# Designing a minibinder against a DUF6966 protein

The target was a DUF6966 domain-containing protein from Mycobacterium avium complex.

Target sequence: MKDDAQMCTAESGNGNANTDNDLEVPADLLGVLDELIDKLPTFDTGTGCQRWVTWLARSRQRIARGDPHGIDELLSAYGGMGSFNDLELNDDLDRLRSRARQIARRTKRELDARDHE

Starting binder: VDALIEFFFSMVEEGRSDVVEDGKFIYEILQLRLEKLKRQGVSEDNAEYKTLKKYKKIVKEIIEKRSQ

Folding the sequences together gives this model.
Amino acid sequence: MKDDAQMCTAESGNGNANTDNDLEVPADLLGVLDELIDKLPTFDTGTGCQRWVTWLARSRQRIARGDPHGIDELLSAYGGMGSFNDLELNDDLDRLRSRARQIARRTKRELDARDHE
Amino acid sequence: VDALIEFFFSMVEEGRSDVVEDGKFIYEILQLRLEKLKRQGVSEDNAEYKTLKKYKKIVKEIIEKRSQ
């Protein structure tokens, strides 16, 4: 799969948001993130959880704007010990967390395939 | 290495303006990780402990340099 077509238009360098064939904002991911951001503060009032809610909200804003770096930011929260992925959550929140990760990882693979030869 | 730390270093390399805020948050996460290892009785000679302590120091130095 060749990726030489990027140079043909005046706006190719800007990641033109008008192109439907580029990254589309994953509406299902935004919905999952909205539920997490809304429900997490009620479930866990600790400062650690609140900071993760802020991290998720920032990532959501970037993803909603079509910025692929928002995907990288979101996935970074699923790191090792002490990360967002390490929080003890109820079944519903755990499912939402896993769903968000699943969608983001799929989106990341699609972005990485576009960047690799 | 941890995806959170790798993301932070990429922000620093790119010179992003939110490095200090993210760095402070990451610093606290690294402290929590070290405290958990201490509660579990992990020695300071343990490789994971040393690695986390090293990154915590690096993150703190970056925050201080970029804050002023």

All structures and outcomes here came from computational prediction, and none was measured in an assay.

## Trial 1

With E28->G, I29->F and L32->D, the predicted interface was better than that of the starting design, which had no reliable placement on the target. All three positions lay in the binder's second helix. F29 now rested against target W52, D32 formed a salt bridge with target R51, and G28 just grazed R51. Aromatic packing and charge pairing plausibly helped, though no swap could be credited alone. This design became the baseline.

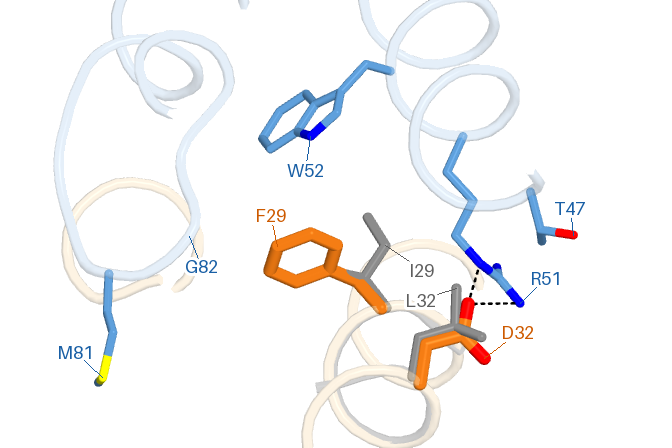
I29->F and L32->D near target R51 and W52, with the old binder overlaid on the new pose, old side chains gray, new ones orange and target residues blue. Here and below, any dashes link polar atoms that lie close in one sampled model; the text counts only contacts that most of the models share.

## Trial 2

Upon G15->E and F29->K, the complex was predicted to form far less readily, with no dependable pose. Loop residue G15 had made no lasting contact, whereas F29 had lain against target W52. Trading that ring for a positive charge near target R51 seemed the likelier cause, although losing a flexible loop glycine could also have mattered.

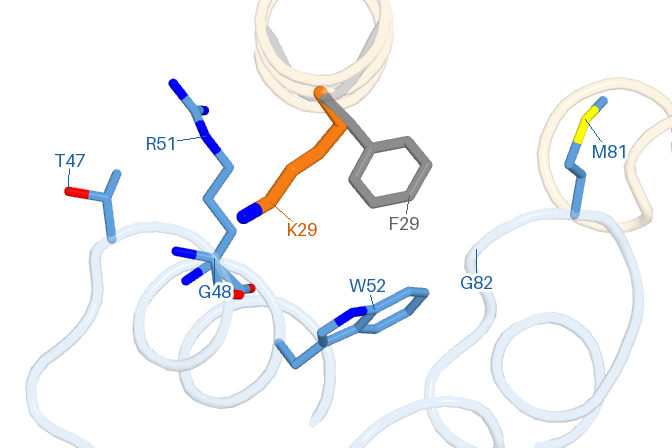
F29->K overlaid on the earlier pose, near target R51 and W52.

## Trial 3

For F7->Y and R16->L, predicted binding deteriorated, and the binder's placement became uncertain. F7, in the first helix, had nestled among target W55, D72, E73 and S76. Loop residue R16 had paired with target D67 and hydrogen-bonded to H69, despite the nearby positive charge of R62. Leucine could make neither polar interaction, but either swap might have been responsible.

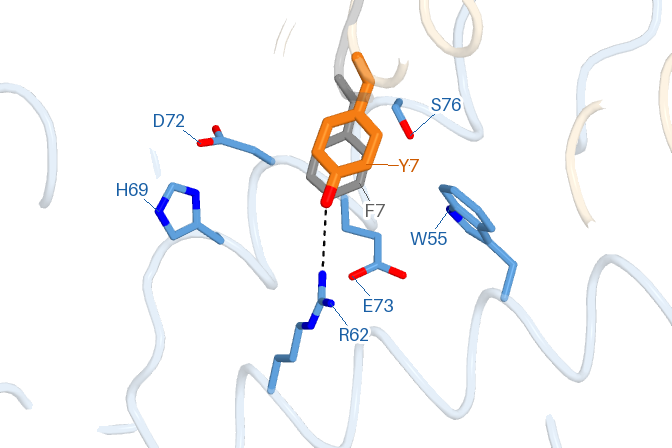
F7->Y among target W55, D72, E73 and S76.

## Trial 4

Together, E14->Q, R16->N and E21->D weakened the predicted interaction and left no convincing pose. Binder E14 and R16 had both hydrogen-bonded to target H69, while E21 had only brushed target R58. Two charges disappeared around H69, and asparagine could not reproduce the salt bridge to target D67, a possible explanation.

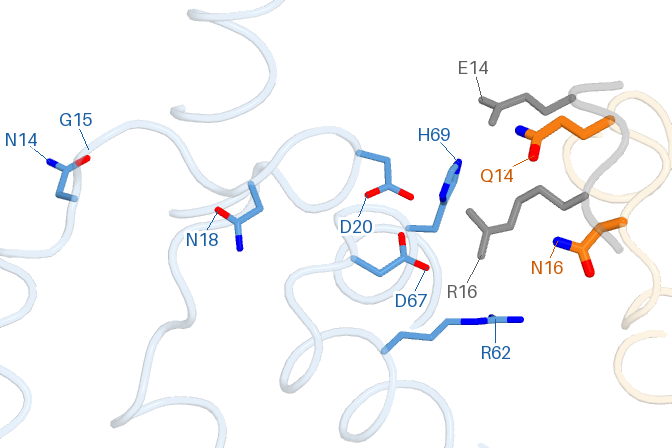
R16->N and E14->Q near target D67 and H69.

## Trial 5

With L4->Y, the predicted interface was worse than the baseline's, and the docking was unreliable. L4, early in the first helix, had fitted against target W52, W55 and S76. A broad, rigid ring may have been too awkward for that space.

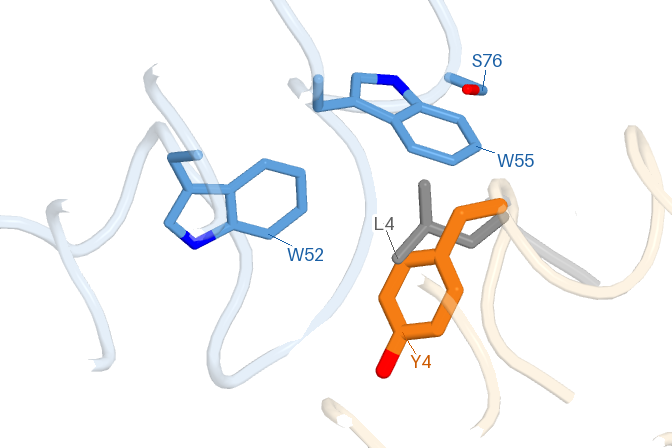
L4->Y beside target W52, W55 and S76.

## Trial 6

Upon F7->Y alone, the complex was expected to form less readily, again without a settled pose. One added hydroxyl was therefore enough to do harm. It may have crowded the site formed by target W55, D72, E73 and S76, or been buried without a suitable partner.

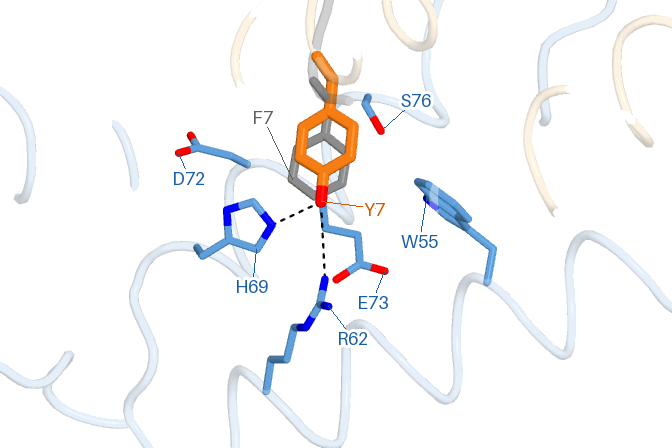
F7->Y with target W55, H69, D72, E73 and S76.

## Trial 7

After M11->Q, modelled binding declined and the pose became doubtful. M11, in the first helix, had leaned on target H69. Glutamine has a similar length but a polar tip, which suggested that nonpolar contact with the histidine ring mattered.

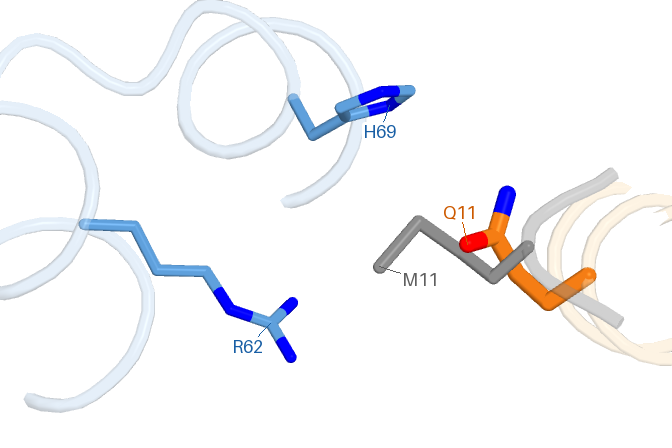
M11->Q near target R62 and H69.

## Trial 8

The combination of R16->K, G28->E and E48->I weakened the computed interaction, leaving no clear binding mode. Lysine kept the charge that had paired with target D67 but lacked arginine's flat, hydrogen-bonding head. Glutamate added bulk where G28 had skimmed target R51. Binder E48, in the third helix, had no persistent contact. The three effects could not be separated.

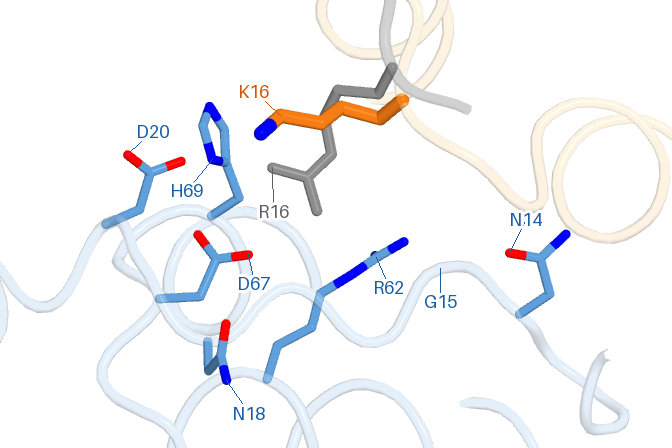
R16->K near target R62, D67 and H69.

## Trial 9

With F7->L, M11->Q and R16->F, the predicted interface fell below the baseline's and could not be placed reliably. The swaps removed the ring against target W55, the methionine against H69 and the charge facing D67. M11->Q had already hurt by itself, so little could be concluded about the other two.

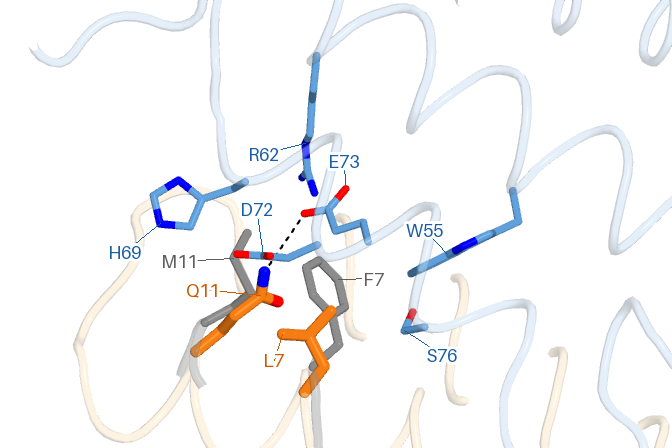
F7->L and M11->Q near target W55, H69 and E73.

## Trial 10

Upon F7->L, I26->L and F29->I, the modelled complex formed less readily and lost its defined pose. F7 and I26 had both touched target W55, and F29 had touched W52. All three positions stayed hydrophobic, so the loss suggested that side-chain shape mattered somewhere among them.

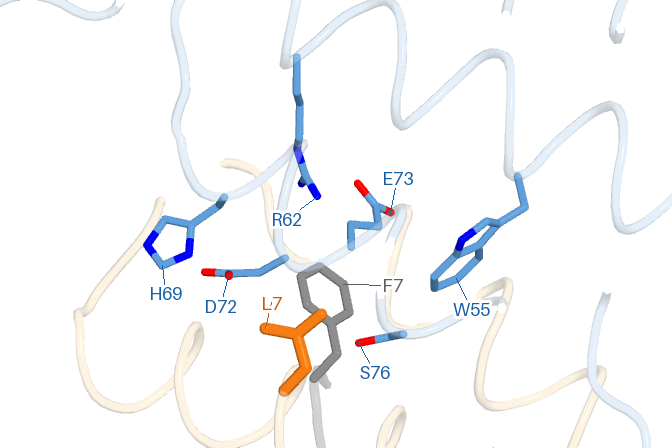
F7->L among target W55, D72, E73 and S76.

## Trial 11

For D18->S and E48->Y, predicted binding worsened, and no trustworthy pose remained. Binder D18, at the start of the second helix, had formed a salt bridge with target R62, which serine could not keep. That was the likelier explanation, since binder E48 had made no regular contact.

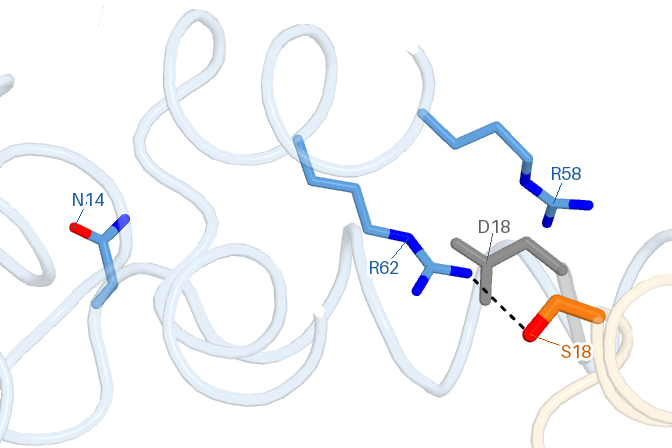
D18->S near target R58 and R62.

## Trial 12

F25->I greatly strengthened the predicted interaction. In the second helix, F25 had lain against target R51 and W55, whereas I25 met T54, W55 and R58. Binder E21 also settled against R58, and D22 against W55. The smaller, branched side chain may have let the helix seat more snugly. This design became the baseline.

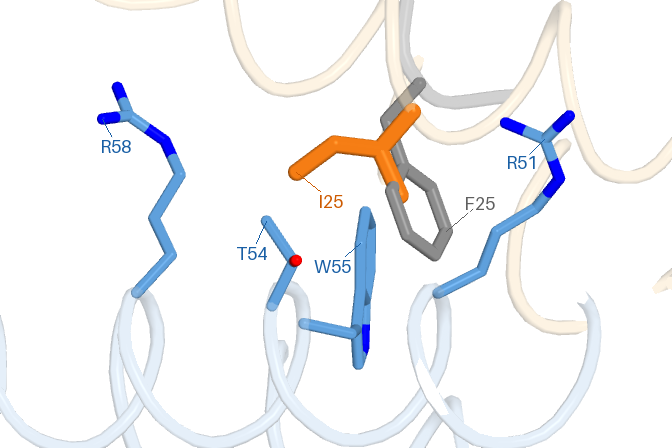
F25->I among target R51, T54, W55 and R58.

## Trial 13

With L4->R, the predicted interface was about equal to the baseline's. Arginine touched the same target residues as leucine: W52, W55 and S76. Binder F7 gained contact with target H69, while E14 stopped packing against H69 and D22 against W55. Arginine's flexible hydrocarbon stem could perhaps stand in for leucine where tyrosine's ring could not, though tyrosine was tried on an earlier baseline. L4 was retained.

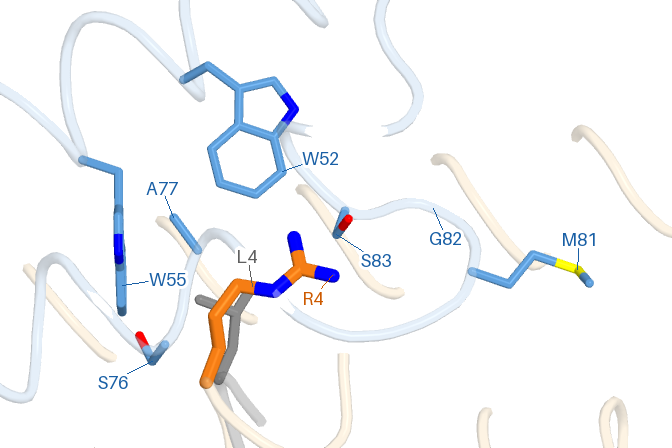
L4->R beside target W52, W55 and S76.

## Trial 14

Upon D22->T, the complex was predicted to form much less readily. D22, in the second helix, had bridged target R58 and R62, despite lying near the negative E73. Threonine still touched W55 but offered only a hydrogen bond to R58. Binder M11 and E14 also lost their contacts with target H69. A new salt bridge from binder E21 to R58 and a contact from F7 to H69 did not compensate, suggesting that the charge was needed at position 22 itself.

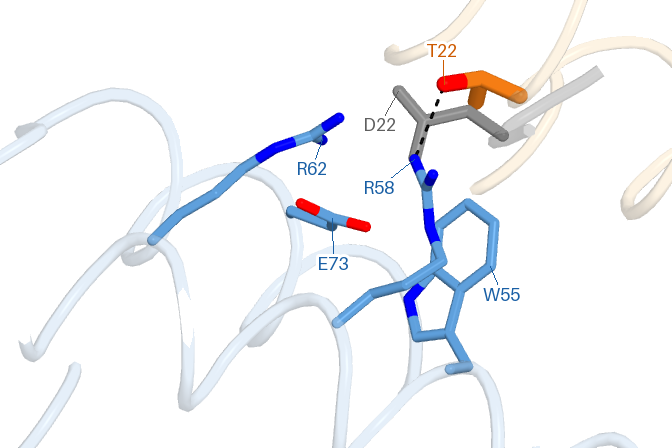
D22->T near target W55, R58, R62 and E73.

## Trial 15

After G28->E alone, predicted binding deteriorated sharply, and the pose was no longer credible. G28 had scarcely reached target R51, so its contacts did not explain the drop. Glutamate might have been expected to suit an arginine, but there may have been too little room. The result hinted that removing E28 had helped in trial 1.

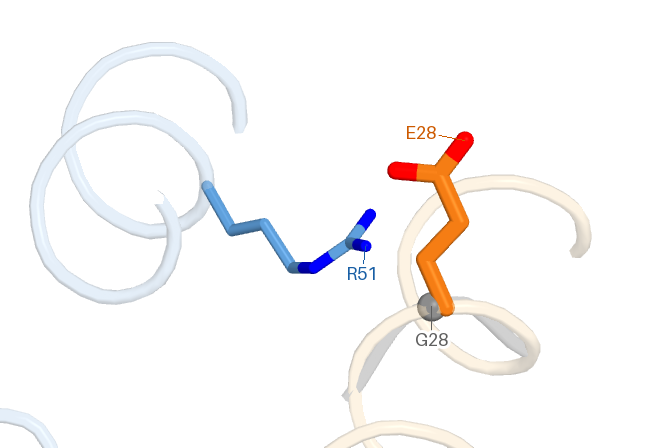
G28->E overlaid on the earlier pose, beside target R51.

## Trial 16

Together, A3->P and D18->E strengthened the predicted interaction. P3 kept alanine's contact with target S76, near the start of the first helix, where proline is often tolerated. By then, binder D18 had been pairing with both target R62 and R65. The longer E18 kept the R65 salt bridge and a backbone hydrogen bond to R58, but let go of R62.

Elsewhere, binder R16 gained a salt bridge with target D20, K36 gained one with D86, and F29 reached W55, while D22 left W55. These shifts may explain the gain, which could not be assigned to either swap. This design became the baseline.

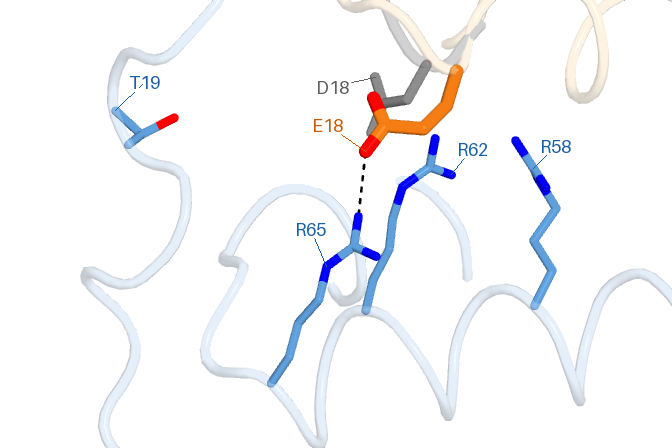
D18->E near target R58, R62 and R65.

## Trial 17

With D22->Q, the predicted interface was far worse than the baseline's. Glutamine touched target W55 and hydrogen-bonded to E73, but gave up the salt bridges to R58 and R62. Binder R33 gained contact with target M81, while the pairs of E18 with R65 and K36 with D86 were lost. As with threonine, a neutral side chain seemed a poor substitute for the acid.

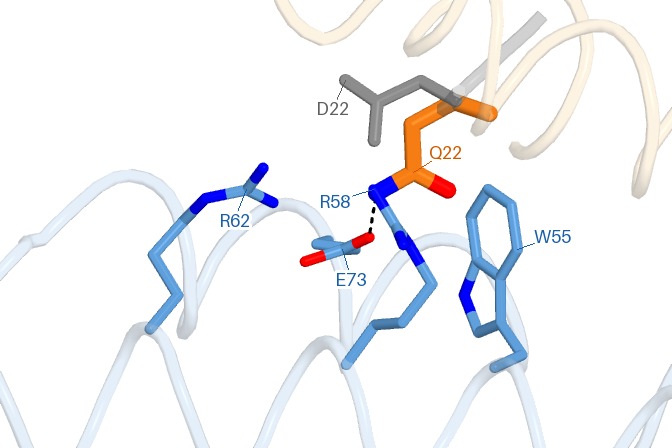
D22->Q near target W55, R58, R62 and E73.

## What this target wants from a binder

The best design came from trial 16 and carried A3->P, D18->E, F25->I, E28->G, I29->F and L32->D. Its interface was predicted with confidence and was far better than that of the starting design.

Final binder: VDPLIEFFFSMVEEGRSEVVEDGKIIYGFLQDRLEKLKRQGVSEDNAEYKTLKKYKKIVKEIIEKRSQ

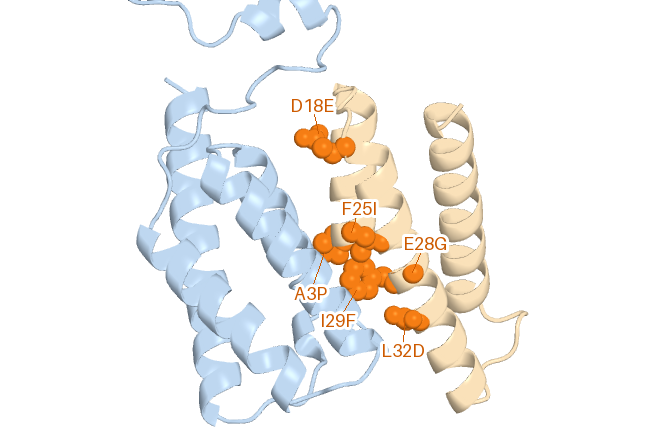
The final complex, with the target pale blue, the binder pale orange and side chains that differ from the start as orange spheres.

The predictions favored a well-fitted hydrophobic patch over target W52 and W55, built from binder L4, F7, I25, I26 and F29. They preferred phenylalanine to tyrosine at position 7 and isoleucine to phenylalanine at 25, while position 4 tolerated arginine. Beside target H69, they favored the nonpolar M11.

Around that patch, the predictions favored complementary charges, most clearly binder D22 between target R58 and R62. Binder E18 faced target R65, D32 faced R51 and K36 faced D86, while R16 reached D20 and D67 and joined E14 in hydrogen-bonding to H69. None of these supporting residues was tested alone.

The clearest things to avoid, by prediction, were neutral replacements for D22, glutamate in place of G28, tyrosine at 4 or 7, and glutamine at 11.